The target is the HYR domain of human Sushi repeat-containing protein SRPX.

Target sequence: MEPPRIKCPSVKERIAEPNKLTVRVSWETPEGRDTADGILTDVILKGLPPGSNFPEGDHKIQYTVYDRAENKGTCKFRVKVRV

Starting minibinder sequence: SSDDRDAAEVARARRLLRAFRRMLRQNPIEEDPDLYRLILIQVGEIIRELRAVLARGSSARVRREARRTLDRAADLQRDLERALR

Predicted starting complex, target first:
Amino acid sequence: MEPPRIKCPSVKERIAEPNKLTVRVSWETPEGRDTADGILTDVILKGLPPGSNFPEGDHKIQYTVYDRAENKGTCKFRVKVRV
Amino acid sequence: SSDDRDAAEVARARRLLRAFRRMLRQNPIEEDPDLYRLILIQVGEIIRELRAVLARGSSARVRREARRTLDRAADLQRDLERALR
Repeated sequence: MEPPRIKCPSVKERIAEPNKLTVRVSWETPEGRDTADGILTDVILKGLPPGSNFPEGDHKIQYTVYDRAENKGTCKFRVKVRV
Repeated sequence: SSDDRDAAEVARARRLLRAFRRMLRQNPIEEDPDLYRLILIQVGEIIRELRAVLARGSSARVRREARRTLDRAADLQRDLERALR
């Protein structure tokens, strides 16, 4: 059976205001999709969660989901903040 | 209203703290100590934000929620500091 799929959100680059060290960035947590198991909502996040105060930099975000057969779906994106 | 904005700020902090706890359980410190350091920074900002809510004189309900959340943030901060020592 095919592994589950998970599609990363689209997050635009953010620019912090002068005199601010961070910017609040949020997105909707993605769901996994699997032919056999349907929608998979128990996703594993590595990286700062949505709604965090992101400092300047290029922050890796990874979501992982597993189906019942333990097949793995992964998506990776970056949250970029300039000052 | 300002009370609604404060309530939303507290709810956000509570959600973030739960997410941080889940991430730490799923990610051992020896595999990613930089994640722990980054979360510690985030928790410090949350503490500052919650103290600001308390200082603004929000409703009693919002203040109670902010204080409970602040206690949780302080607990997590101590746990992170201990783990990173």

All structures and outcomes here were computed rather than measured, with effects on binding inferred from the interfaces of predicted complexes.

The first variant combined M23->L and V43->A in the binder, and the modelled interaction became much stronger. On helix 1, M23 had rested against the target's G47 and P49, whereas leucine only brushed these and L45. Position 43, on helix 2, had no stable target contact before or after, but the binder's L38 gained one with target P55. The shorter leucine may have let the helices settle better, although neither change was tested alone. Both entered the parent sequence, the running best on which each new variant was built and judged.

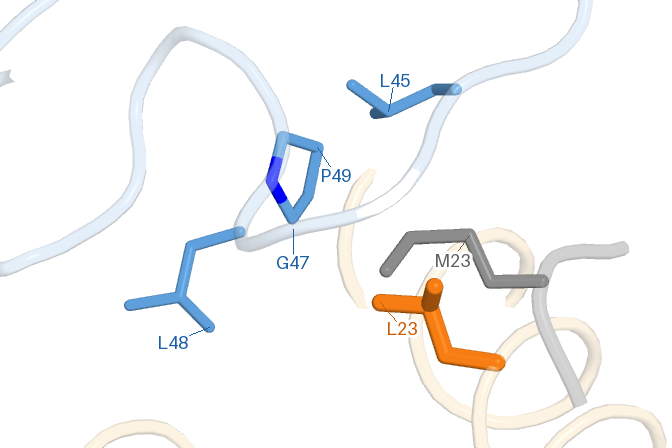
M23->L beside target L45, G47, L48 and P49, with the old side chain in gray, the new one in orange and target residues in blue. Each close-up shows one of several predicted models, with close polar atoms joined by dashes; the description keeps to bonds found in a majority of the models.

R15->Y left predicted binding about the same. The arginine had donated a hydrogen bond to the backbone of target P50, and tyrosine merely grazed P49 and P50. That bond therefore seemed dispensable, but with nothing gained, the parent sequence kept R15.

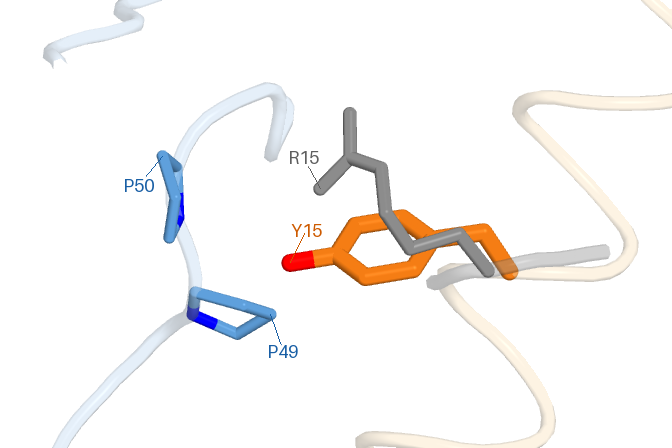
R15->Y near the target's P49 and P50.

Pairing R15->I with E45->S weakened the modelled interaction sharply. Isoleucine lost the bond to target P50, while serine on helix 2 hardly reached target N53, against which glutamate had lain. The binder's L38 also left P55. Since tyrosine had been tolerated at position 15, the serine was the likelier cause.

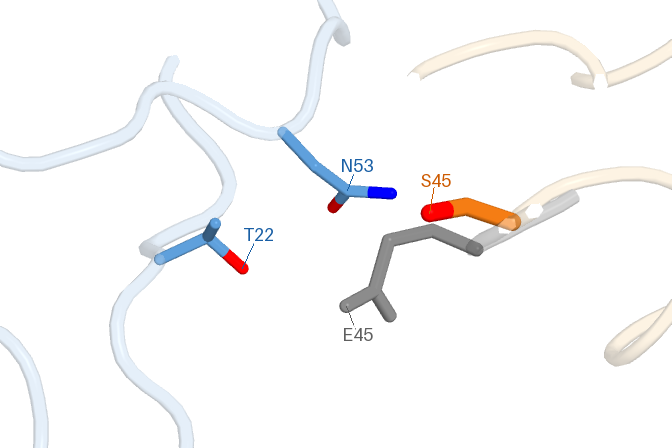
E45->S with target residues T22 and N53.

Together, I41->M and Q42->H were predicted to weaken binding greatly. I41 had only skimmed target P55, but Q42 had lain against L48 and N53 and hydrogen-bonded to the N53 backbone. The variant could not be placed reliably on the target. A rigid histidine ring may have been unable to reproduce glutamine's bond, though methionine could also have contributed.

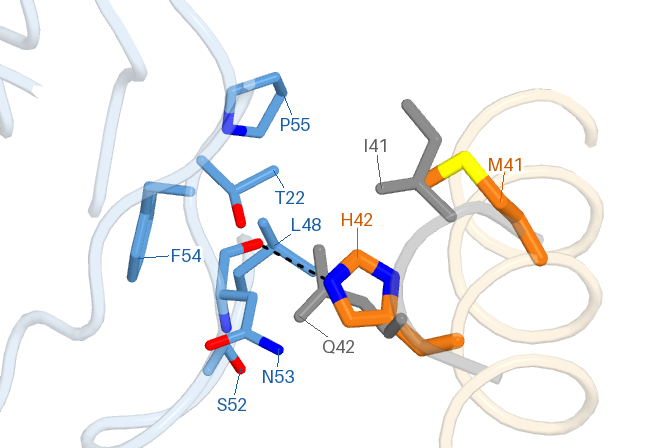
Q42->H and I41->M among target T22, L48, S52, N53, F54 and P55.

With L16->W alone, the modelled interaction got much weaker. The binder's L16 had nestled against P49, G51 and S52, where a target loop runs into a strand, and with tryptophan the docking became uncertain. So close to the target backbone, there was probably no room for an indole ring.

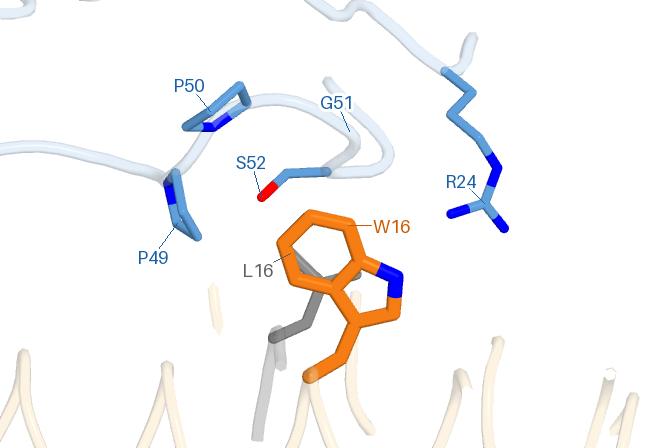
L16->W beside target R24 and the stretch from P49 to S52.

L16->V also brought a large drop in predicted binding, again without a dependable docking. Valine is hydrophobic too, but it is shorter and branches nearer the backbone, so it may have failed to span the surface from target P49 to S52. Taken with tryptophan, this suggested a site particular about size and shape.

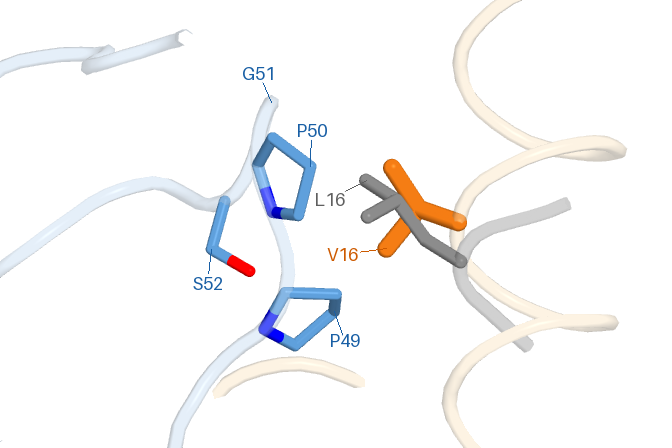
L16->V facing target P49, P50, G51 and S52.

The change E45->N was predicted to weaken binding. Asparagine kept only a glancing contact with target N53, and the binder's L38 lost both L48 and P55, although its L23 settled against target L45. Losing glutamate's reach or charge may have loosened the seating of helix 2.

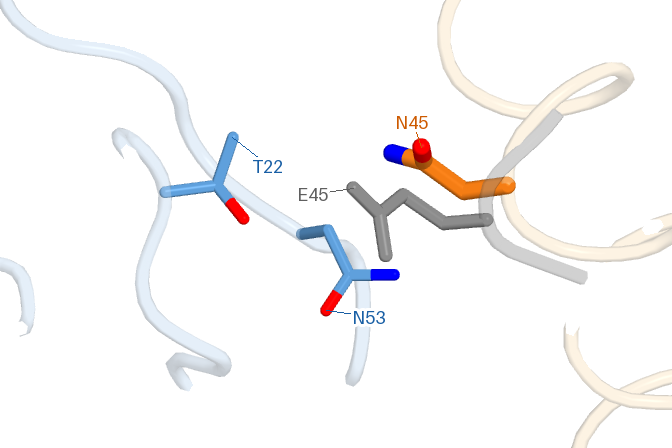
E45->N next to the target's T22 and N53.

A variant carrying A11->R and L23->F gave a much weaker modelled interaction. Neither residue at position 11 engaged the target consistently. Phenylalanine lightly touched target L45, K46 and G47, but no longer P49. The binder's R22 gained a salt bridge to target D42 and a hydrogen bond to the V43 backbone, and its Q26 met I44, while L38 lost P55. The ring may have shifted the binder, with the new contacts failing to compensate.

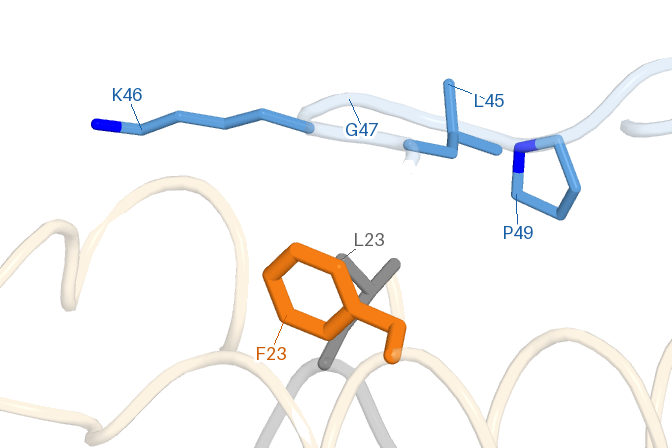
L23->F alongside target L45, K46, G47 and P49.

Predicted binding fell steeply with R12->T, F20->L and L23->Y. R12 had lain along target R24, despite their like charges, and hydrogen-bonded to the G51 backbone. Threonine scarcely reached R24, and the salt bridge from the binder's E9 to R24 disappeared too. L20 preserved the contact with target P49, while Y23 leaned on L45 and K46. The losses around R24 offered a plausible explanation, but the changes were not separated.

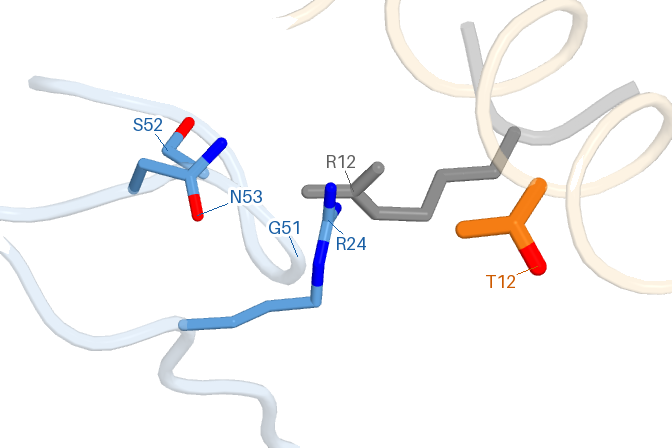
R12->T with target R24, G51, S52 and N53.

F20->N with E49->N made the modelled interaction far weaker, and no trustworthy arrangement of the complex emerged. F20 had supplied a hydrophobic surface for target P49, while the binder's E49 had formed a salt bridge with R24 and a hydrogen bond with N53. Asparagine is neither hydrophobic nor charged, so either loss could have mattered.

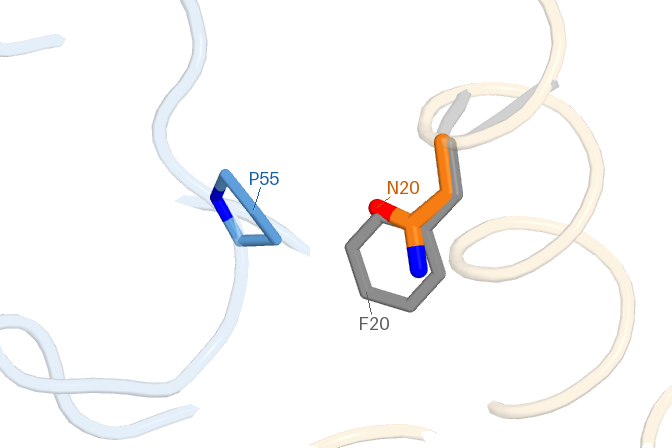
F20->N near target P55, with the old binder laid onto the new pose.

The combination of R12->K, L16->Y and I39->W was predicted to weaken binding severely. It replaced the arginine bonded to target G51, the leucine beside P49, G51 and S52, and an isoleucine that had grazed L48. The binder's placement was too uncertain to read new contacts, but crowding by tyrosine would fit the earlier sensitivity of position 16.

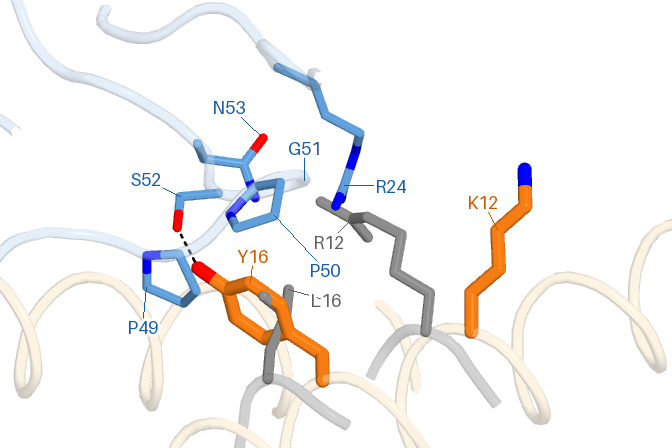
L16->Y and R12->K beside target R24 and residues P49 through N53.

When A19->V was joined by L38->T, the modelled interaction became much weaker. A19 had sat against target P49, and L38 against L48 and P55. No reliable docking remained. Valine might have crowded the proline, or threonine might have offered too little hydrophobic surface, and both residues suit helices less well than those they replaced.

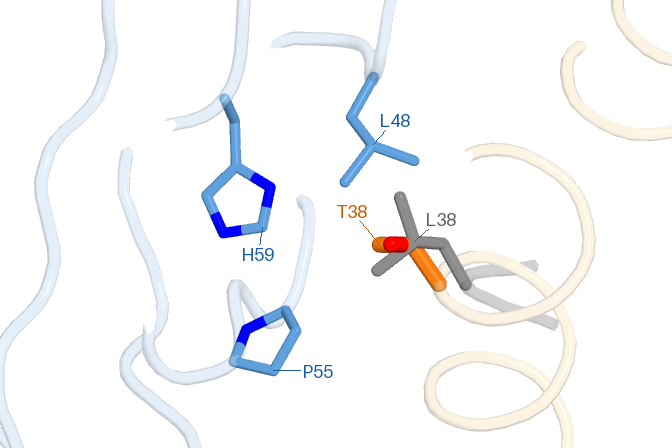
L38->T with the target's L48, P55 and H59.

R15->V plus F20->V made little difference to predicted binding. The bond from position 15 to target P50 vanished, but V20 still met P49. The binder's Q42 added contact with S52 and a hydrogen bond to N53, and its E45 reached T22. An aromatic ring at position 20 thus appeared unnecessary in this setting. The parent sequence stayed as it was.

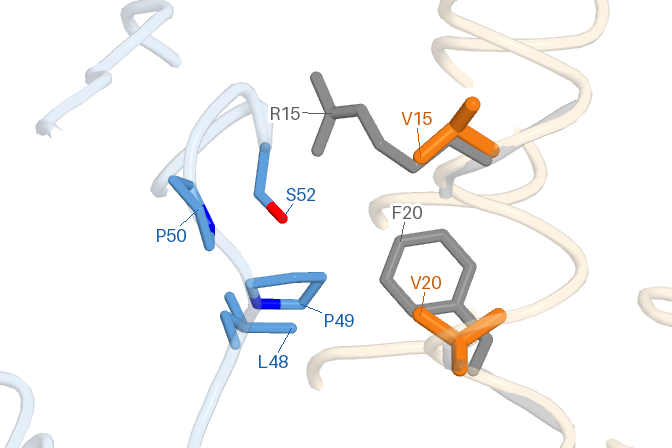
F20->V and R15->V near target L48, P49, P50 and S52.

A weaker modelled interaction followed from L23->M, Q42->D and E45->D. Methionine lay against target L45, G47 and P49. The binder's D42 gave up L48 but hydrogen-bonded to S52 and N53, its D45 bonded to T22, and its D32 formed a salt bridge with K46. These mostly richer contacts did not explain the decline.

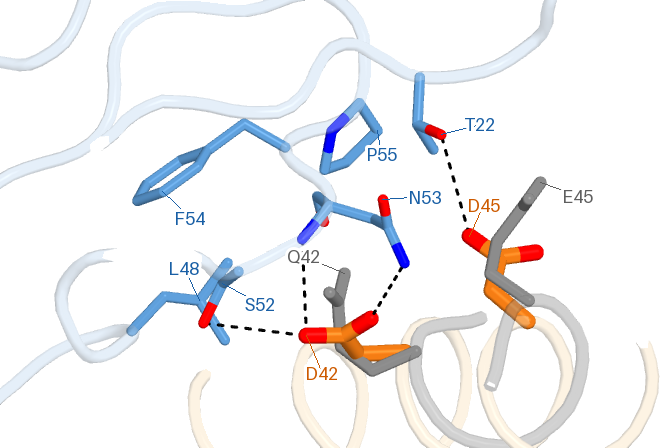
Q42->D and E45->D among target T22, L48, S52, N53, F54 and P55.

Q26->R was predicted to strengthen binding greatly. On helix 1, glutamine had only brushed target L45, whereas arginine rested against I44. The binder's N27 also gained contact with target K46, and its D32 formed a salt bridge with that lysine. Arginine's long hydrocarbon stem can cover a hydrophobic side chain, and doing so may have drawn this end of the helix toward the target strand. R26 joined the parent sequence.

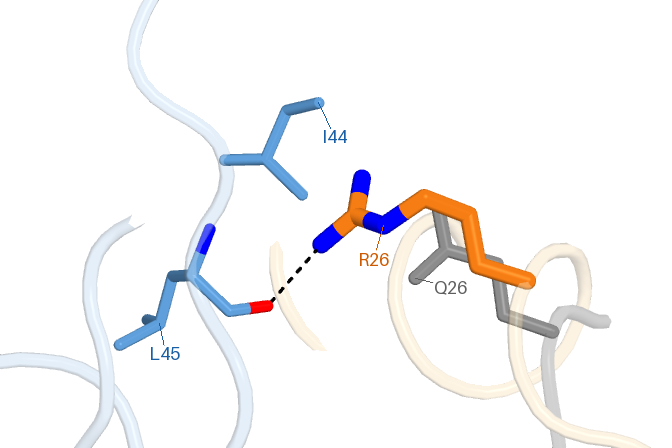
Q26->R beside target I44 and L45.

With Q42->N, E45->D and A74->R, the modelled interaction got stronger. N42 lost contact with target L48 but held on to N53 and the bond to its backbone, while D45 stayed against N53 and added a hydrogen bond to it. Position 74, on helix 3, had no lasting target contact in either form. The shorter polar pair may have fitted N53 better, though no single change could be credited. All three were carried forward.

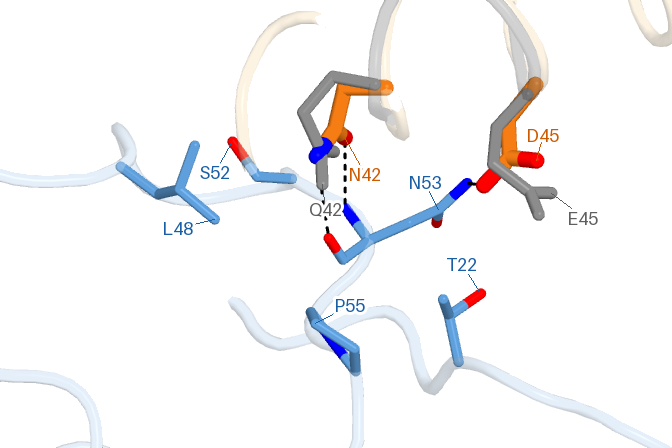
Q42->N and E45->D with target T22, L48, S52, N53 and P55.

Introducing L23->W weakened predicted binding. Like leucine, tryptophan skimmed target L45, K46 and G47, but it missed P49, and the binder's L16 lost P49 as well. A new salt bridge from binder E31 to K46 and a contact from L35 to L48 apparently did not make up for this. As with the other aromatic residues tried here, bulk may have displaced helix 1.

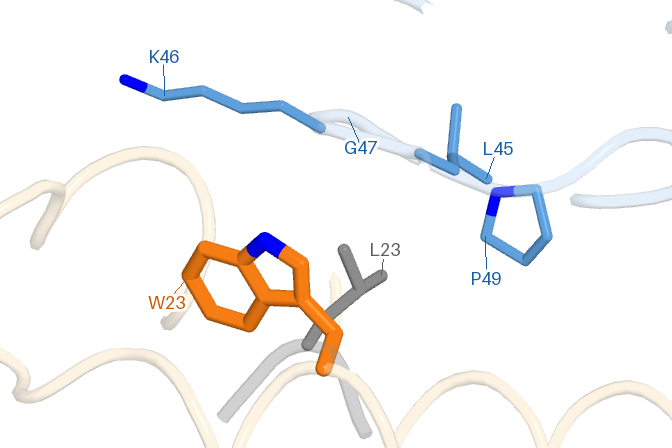
L23->W next to target L45, K46, G47 and P49.

Restoring two starting residues through L23->M and N42->Q made the modelled interaction much weaker. Methionine lightly touched target G47, L48 and P49, and glutamine regained L48 while keeping the N53 backbone bond. Elsewhere, however, the binder's L16 lost S52, R26 lost I44 and L35 lost G47. One or both of the longer side chains may have lifted neighbouring residues off the target.

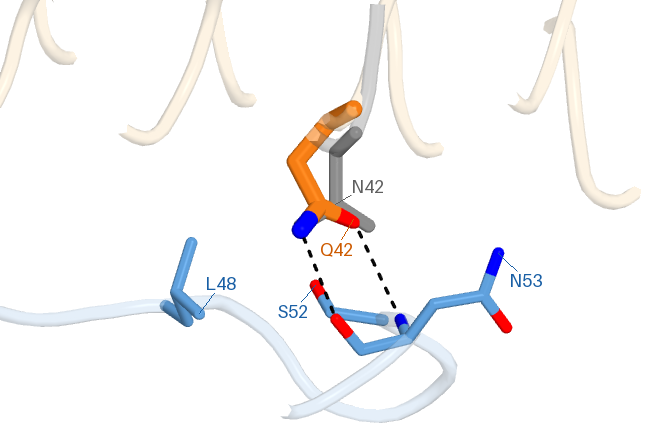
N42->Q near the target's L48, S52 and N53.

The best design overall carried M23->L, Q26->R, Q42->N, V43->A, E45->D and A74->R. Its complex was modelled with confidence, and it was predicted to bind much more strongly than the starting minibinder.

Final sequence: SSDDRDAAEVARARRLLRAFRRLLRRNPIEEDPDLYRLILINAGDIIRELRAVLARGSSARVRREARRTLDRARDLQRDLERALR

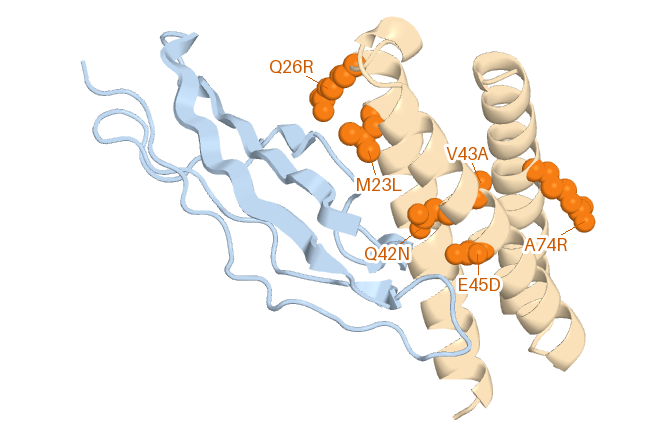
The whole final complex, with the target in pale blue, the binder in pale orange and side chains that differ from the start as orange spheres.

The predictions favored a closely fitted hydrophobic surface over the target's G47 to S52. The binder's L16, A19 and F20 gathered around P49, while L35 met G47 and L38 covered L48, P55 and H59. Leucine at 16 was the clearest preference, since both larger and smaller replacements fared badly. Position 20 accepted valine in one pairing, and position 15 could do without its hydrogen bond.

Around that patch, the models favored polar partners for target N53 and R24. These were asparagine at binder position 42 together with aspartate at 45, glutamates at 9 and 49 for salt bridges to R24, and arginine at 12 reaching the G51 backbone. Arginine at 26, lying against target I44, gave the only gain traced to a single change.

The predictions argued against aromatic residues at binder positions 16 and 23, where leucine did best, and against short neutral side chains at 45. Polar replacements at 20 and 38 also looked worth avoiding, although they were tried only alongside other changes.